# Changing a helical minibinder against a PRC-barrel protein

The target was a PRC-barrel domain-containing protein from Alkaliphilus metalliredigens. Every structure and binding outcome here came from a model's predictions, and none was measured experimentally.

Target sequence: MVKGSELIDQALMKSNGHLTGYRVKRNLYLNRKLELGAFQLYNIENKKEEDKYIFYKRIKNITQKGLEIYSENDIIHHFQMPTLESALKKVIHVIGFEIYNESKDLMGVVKDTVINKKTGKIMALLVSEGYFDDLINGYAILPLNEKIKLEKHNIIFNSEDIRSISHNSGGLKKLLGIEPPN

Starting binder: SEEDQRLFRAMQSKINAFRAVVARTGKAADMFSLLLLQQDLSKAKTARGADTTQVDREIEETEAQIDRVMN

Modelled complex:
């Protein structure tokens, strides 16, 4: 599994390990499936170039060195695929969505996703509950095995027990102060 | 380096503590917490040229545990 934020700025690589010159600009999540459907790409050497796209299923492997793709021909312009233009209208960004319980209490704001590498499925959300809570506890984790509703800009979490949300990560590292100086 | 090994031991200690939490609660959210701590250790070792074989195996085991609970 990988965090959605870790995919941003990753280089696209050919099967031989050579770089394509494209990097991930944005994760494109599909509104009906809560899955990573595609990447928007940029050329690091040519900022005037129109953005390119690749479908997630055309990613062969995700490594710490970059994203291995099946073919450079899978890197597409928006005008080459009328179906891509239609699909882009259905994209949600997920990051910045507000999470409410069924009582309409604000639980937090989505800051990151945890993605199944093989399927692109969002397995969990990392949720900010506030600056002070994030600093002490790290982000809350909301596994998507709970019943949820996706609205226009919101996620309704329909669990009765908000204490089922686990806290972890970033805050734990900062609180313990065990990172080396740099 | 000795400083790096102190860091790795401290991170492993947190992983072991969270492994005990997962064993007690069985909750998917705690399994995700454990996974992210393991991934942080793997990144810290990679950045410092240390061997990641053991922690990467543990990551795979934790991912399999999550998949079983969420399916």
């Amino acid at each position: 599994m990988v965090k959605g934020s870790e995919l941003i700025d990753q280089a696209l690589m050919k099967s031989n390990g050579h770089l394509t010159g494209y990097r991930v600009k944005r994760n494109l999540y599909l509104n009906r499936k809560l899955e990573l459907g595609a990447f928007q790409l940029y050329n690091i050497e040519n900022k005037k170039e129109e953005d390119k796209y690749i479908f997630y299923k055309r990613i062969k492997n995700i490594t710490q060195k970059g994203l291995e793709i099946y073919s450079e021909n899978d890197i597409i312009h928006h005008f080459q695929m009328p179906t891509l233009e239609s699909a882009l209208k259905k994209v949600i960004h997920v990051i910045g969505f507000e999470i409410y319980n069924e009582s309409k209490d604000l639980m937090g704001v989505v800051k990151d996703t945890v993605i199944n590498k093989k399927t692109g499925k969002i397995m969990a959300l990392l949720v900010s509950e506030g600056y002070f809570d994030d600093l002490i506890n790290g982000y809350a984790i909301l596994p998507l095995n709970e019943k949820i509703k996706l609205e226009k800009h919101n996620i309704i979490f329909n669990s009765e027990d908000i204490r089922s949300i686990s806290h972890n990560s970033g805050g734990l590292k900062k609180l313990l102060g065990i990172e080396p100086p740099n | 380096s000795e400083e790096d090994q102190r860091l790795f031991r401290a991170m492993q200690s947190k992983i072991n503590a969270f492994r005990a939490v997962v064993a007690r609660t069985g909750k998917a959210a705690d399994m995700f917490s454990l996974l992210l701590l393991q991934q942080d250790l793997s990144k810290a070792k990679t950045a410092r040229g240390a061997d990641t074989t053991q922690v990467d195996r543990e990551i795979e085991e934790t991912e399999a545990q999550i998949d079983r609970v969420m399916n």

The 71-residue binder had three helices and met the target mainly through the second. There, Phe32 lay against a hydrophobic patch formed by target Met1, Val114, Met123, Ala124, Ile141 and Pro143. Binder Asp30 and Ser33 hydrogen-bonded to target Ser166, while binder residues from helices 2 and 3 surrounded the target's N-terminal Met1. Each candidate was compared with the parent sequence, the best design up to that point.

## Around target Met1 and the hydrophobic patch

The first candidate changed leucine 35 to isoleucine, aspartate 40 to tyrosine, lysine 43 to arginine and glutamate 63 to aspartate. Leu35 had rested on target Met1, Glu63 had hydrogen-bonded to its backbone, and Asp40 had no steady partner. Lys43 had formed a salt bridge with target Glu6, near the like-charged Lys3. Predicted binding was weaker. In a shifted pose, Ile35 kept its contact, Tyr40 reached target Leu176 and Pro180, and Arg43 kept the salt bridge while adding Gln64 and Pro180. The shorter Asp63 lost the hydrogen bond, one possible cost among several changes.

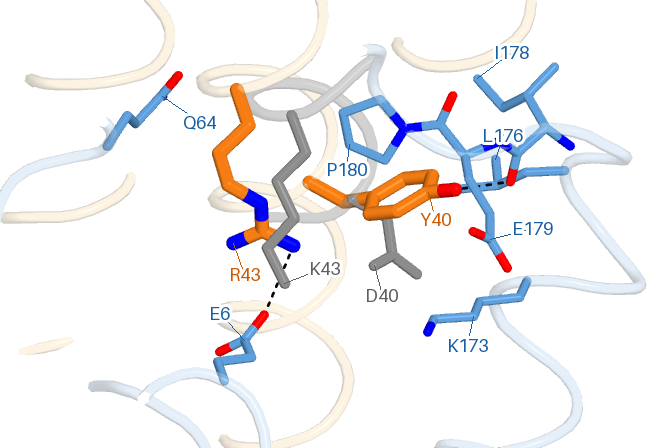
Lysine 43 to arginine and aspartate 40 to tyrosine near target Glu6, Gln64, Leu176 and Pro180, with old side chains gray, new ones orange and target residues blue. Throughout, dashed lines are the polar contacts of just the one model drawn; the discussion ignores those that don't recur across predictions.

Next came lysine 14 to leucine and phenylalanine 32 to histidine. Lys14 had leaned on target Leu172, and Phe32 had covered the hydrophobic patch. The result was a large predicted loss. The binder could no longer be placed reliably. A polar histidine probably suited the patch poorly, although the changes were not separated.

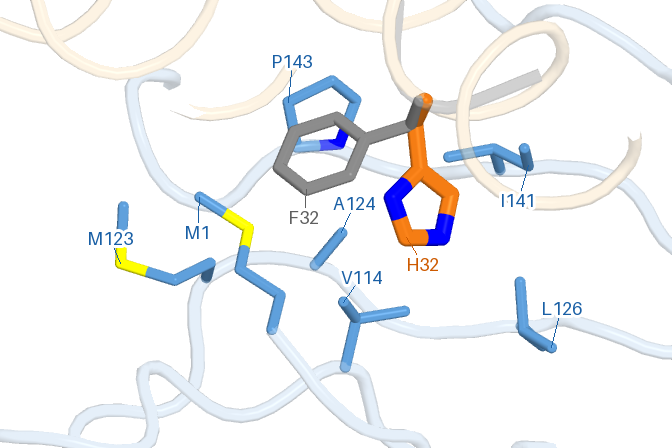
Phenylalanine 32 to histidine, overlaid on the earlier pose among target Met1, Val114, Met123, Ile141 and Pro143.

## Helix 1 and the margins of the site

Alanine 17 to glutamate altered a helix 1 position with no steady target contact. It was predicted to strengthen binding and entered the parent sequence. Glu17 found no partner either, though binder Met70 now touched target Pro143. The contacts offered no clear explanation.

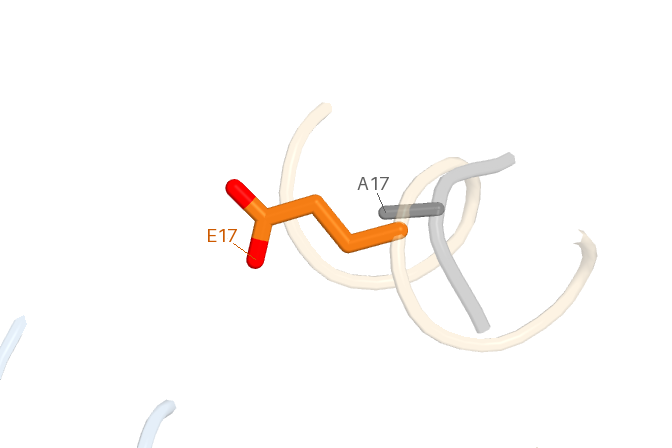
Alanine 17 to glutamate, with no target residue near enough to draw.

Lysine 14 to arginine was paired with glutamate 63 to arginine. Lys14 had only grazed target Leu172, while Glu63 had both hydrogen-bonded to and rested against Met1. This candidate was inferior by the score. The pose moved, Arg14 had no steady contact, and Arg63 merely brushed Met1. Binder Ile66 left Met1, and Met70 left target Met123. As with aspartate at 63, the hydrogen bond vanished, suggesting that glutamate's reach and negative charge suited the target's N-terminus.

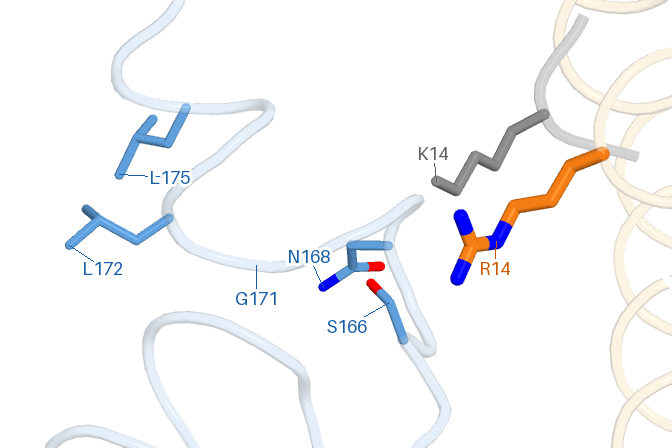
Lysine 14 to arginine near target Asn168, Leu172 and Leu175.

## Helix 2 and its surroundings

Alanine 28 to phenylalanine and aspartate 30 to glycine replaced a contact with target Pro143 and a hydrogen bond to Ser166. Predicted binding fell sharply. No dependable pose emerged. The ring may have crowded Pro143, or glycine may have loosened the helix.

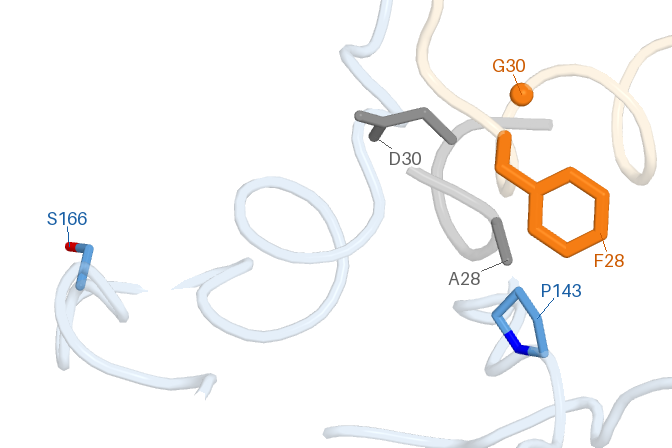
Alanine 28 to phenylalanine and aspartate 30 to glycine beside target Pro143 and Ser166.

Another candidate combined alanine 10 to serine, aspartate 30 to glutamate, phenylalanine 32 to tyrosine and lysine 43 to arginine. Ala10 had no steady contact; the others had engaged target Ser166, the hydrophobic patch and Glu6, respectively. Together they were predicted to weaken binding greatly. Ser10 stayed free, Arg43 kept the salt bridge, and Glu30 touched Ser166 without hydrogen-bonding. Binder Thr46 gained a hydrogen bond to target Gln64, while Met70 left Met123. Tyr32 met the same patch as before, but burying its hydroxyl may have been costly. No change could be blamed alone.

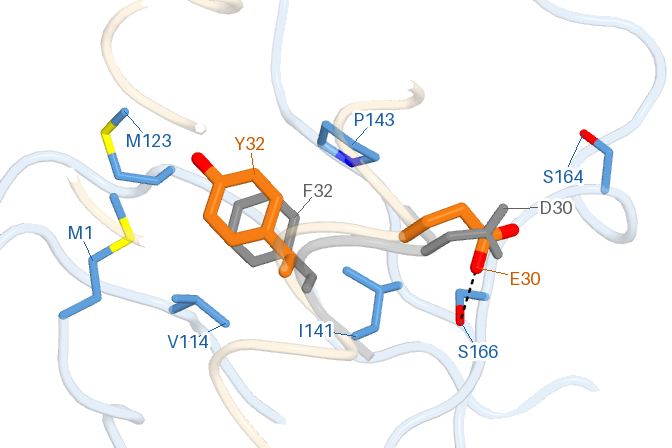
Phenylalanine 32 to tyrosine and aspartate 30 to glutamate, with target Met1, Met123, Ile141, Pro143 and Ser166.

Serine 33 to alanine came with aspartate 67 to leucine. Ser33 had hydrogen-bonded to target Ser166, and Asp67 had lightly touched Met1 and Met123. The pair gave a predicted gain, and both were kept. The pose shifted, with Ala33 skimming target Ile141 and Ile165 and Leu67 settling against Met1. Replacing a charge beside methionines with a hydrophobic side chain plausibly helped, as might alanine's preference for helices. The serine's hydrogen bond appeared dispensable.

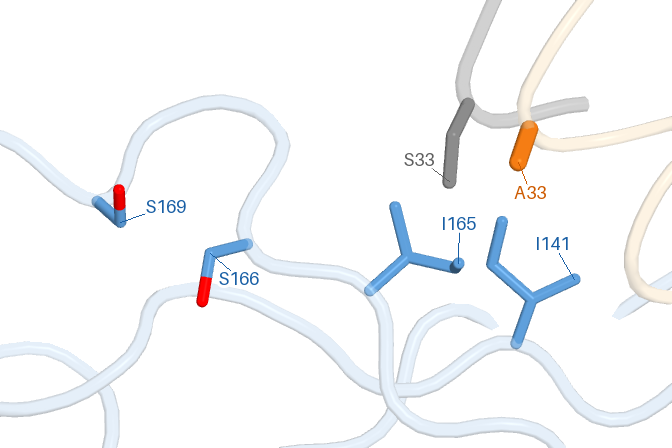
Serine 33 to alanine near target Ile141, Ile165 and Ser166.

Lysine 45 to leucine changed a residue with no lasting target contact. Predicted binding was about the same, so the parent sequence stood. Leu45 also stayed clear of the target, which probably explained the small effect.

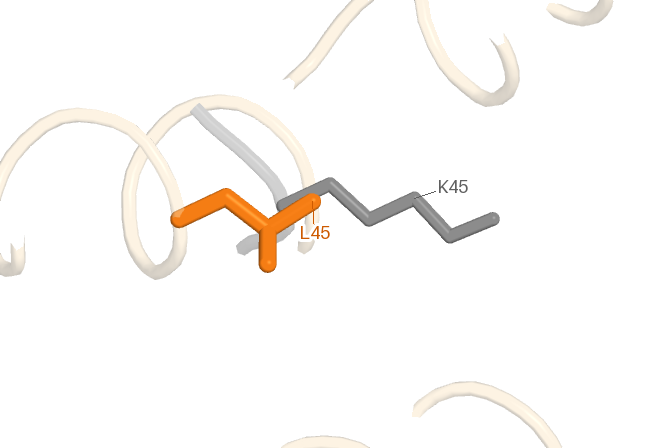
Lysine 45 to leucine, with no target residue within drawing range.

Leucine 37 to glutamine likewise involved a position without a steady target partner. A large predicted loss followed. Gln37 made no steady contact, yet the pose moved. The contacts did not explain this; leucine may have supported the binder's own fold.

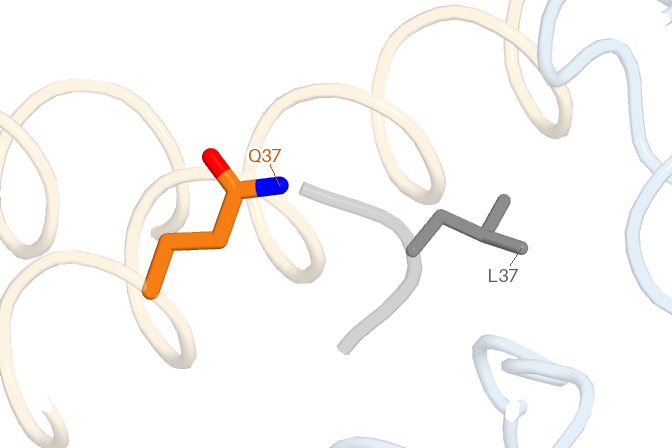
Leucine 37 to glutamine, with the old binder overlaid on the new pose and no target residue close enough to show.

## The target's strands and the Arg163 region

One candidate made four changes: asparagine 16 to aspartate, phenylalanine 18 to glutamine, lysine 27 to arginine and leucine 36 to phenylalanine. Asn16 had been free of the target, Phe18 had rested on target Ile165, Lys27 had grazed Arg163, and Leu36 had lain against Lys3 and Leu126. Predicted binding was stronger, and all four joined the parent sequence. Asp16 and Gln18 had no steady contacts. Arg27 lay against Arg163 and hydrogen-bonded to its backbone, while Phe36 kept the leucine's partners and added target Val114 and Ile141. Binder Lys43 also no longer sat close to target Lys3. Fuller coverage of the hydrophobic strands and the new hydrogen bond were likely contributors, though neither was isolated.

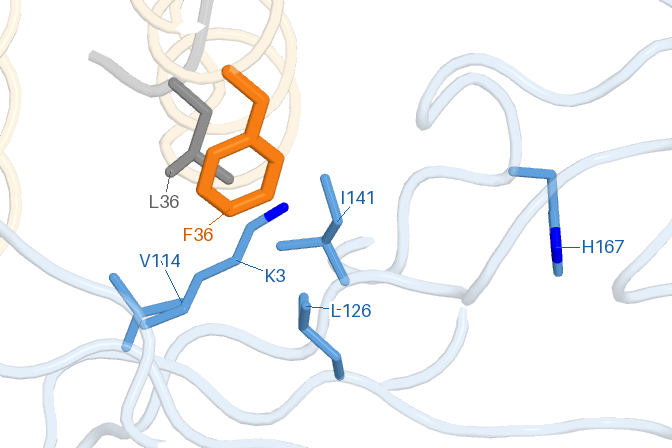
Leucine 36 to phenylalanine among target Lys3, Val114, Leu126 and Ile141.

Phenylalanine 32 to leucine was tried with alanine 33 to phenylalanine. Phe32 had still spanned the patch, while Ala33 had just reached target Ile141. This was predicted to weaken binding. Leu32 retained only Ile141 and Pro143, and Phe33 met target Asn168 instead. Leucine seemed too small to fill the patch, and the neighboring ring did not take its place.

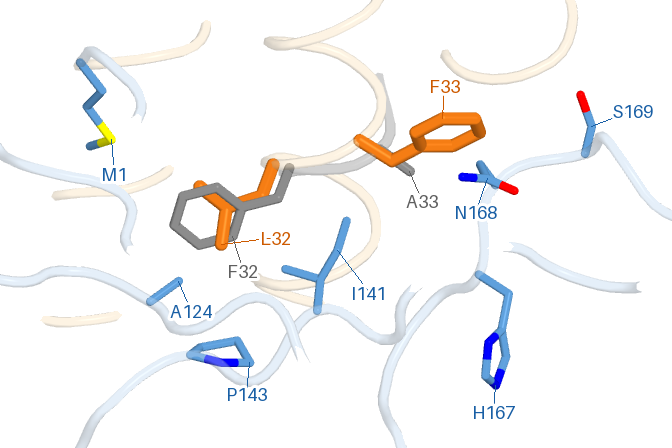
Phenylalanine 32 to leucine and alanine 33 to phenylalanine, with target Met1, Ile141, Pro143 and Asn168.

Leucine 35 to methionine changed a side chain resting on target Met1. The prediction hardly moved, and leucine stayed. Met35 made the same contact, suggesting that either hydrophobic residue could serve.

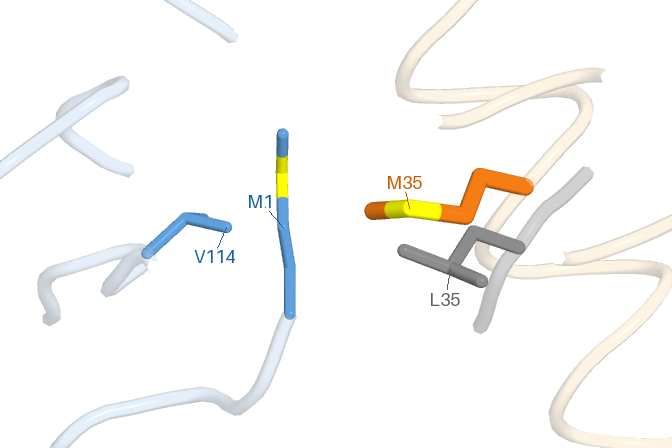
Leucine 35 to methionine beside target Met1 and Val114.

Alanine 28 to methionine and alanine 29 to histidine replaced small residues that had both sat against target Pro143. The outcome was a predicted loss. Both kept that contact, with Met28 adding target Asn145 and His29 adding Ile141 and Ile165. As with phenylalanine at 28, extra bulk may have prevented a close fit despite the wider reach.

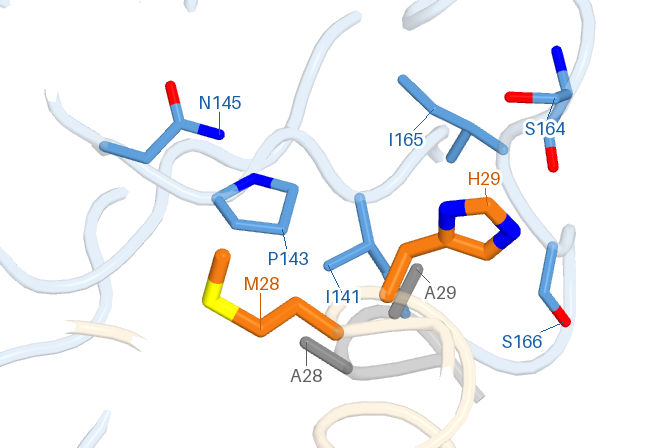
Alanine 29 to histidine and alanine 28 to methionine near target Ile141, Pro143, Asn145 and Ile165.

## The rim of the interface

Lysine 14 to glutamine replaced a residue that by then only brushed target Leu175. Predicted binding was essentially unchanged, and lysine remained. Gln14 met target Ile178 in a shifted pose, apparently trading one marginal contact for another.

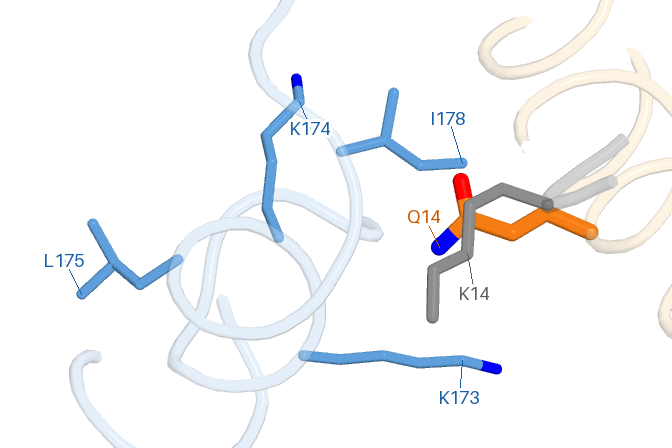
Lysine 14 to glutamine near target Leu175 and Ile178.

Asparagine 71 to alanine altered the binder's C-terminal residue, which had faintly touched target Lys121. The candidate was level by the score and was not kept. Ala71 had no steady contact, while binder Asp30 regained a hydrogen bond to target Ser166. Neither difference appeared to matter much.

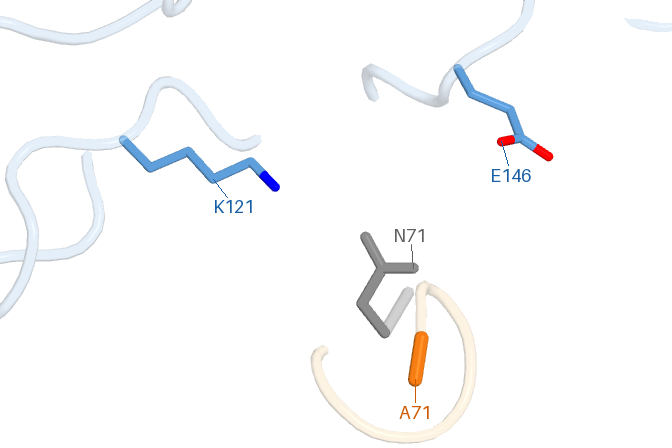
Asparagine 71 to alanine near target Lys121 and Glu146.

## What the target favored

The best design carried Asp16, Glu17, Gln18, Arg27, Ala33, Phe36 and Leu67. Its interface was modelled with confidence, and its predicted binding was far stronger than that of the start.

Final binder: SEEDQRLFRAMQSKIDEQRAVVARTGRAADMFALLFLQQDLSKAKTARGADTTQVDREIEETEAQILRVMN

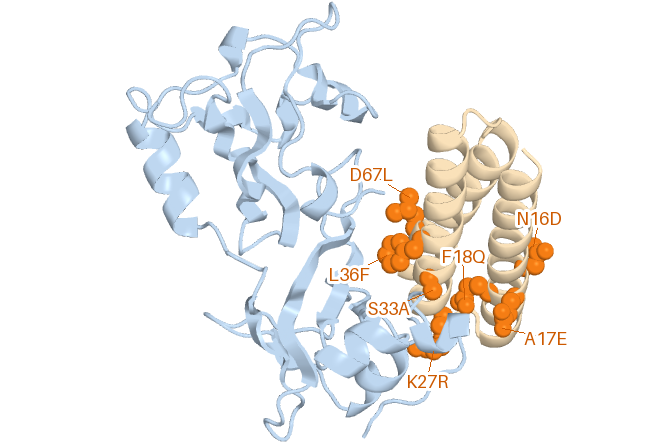
The final complex, with the target pale blue, the binder pale orange and side chains that differ from the start as orange spheres.

The predictions favored a hydrophobic center on helix 2, with Phe32 covering the patch and Phe36 extending toward target Leu126 and Lys3. Small alanines at binder positions 28 and 29 sat against target Pro143. Target Met1 was best enclosed by nonpolar side chains, namely leucine or methionine at 35, Ile66 and Leu67, with binder Gln39 and Glu63 hydrogen-bonding to its backbone. At the edges, binder Met70 covered target Met123, Pro143 and Leu144, Lys43 paired with target Glu6, and Arg27 bonded to the backbone of target Arg163.

The predictions disfavored candidates with a polar or smaller residue at 32, bulk at 28 and 29, or a replacement for Glu63, although these changes always came in combination. The clearest single warning was glutamine in place of Leu37, which was costly even without a steady target contact.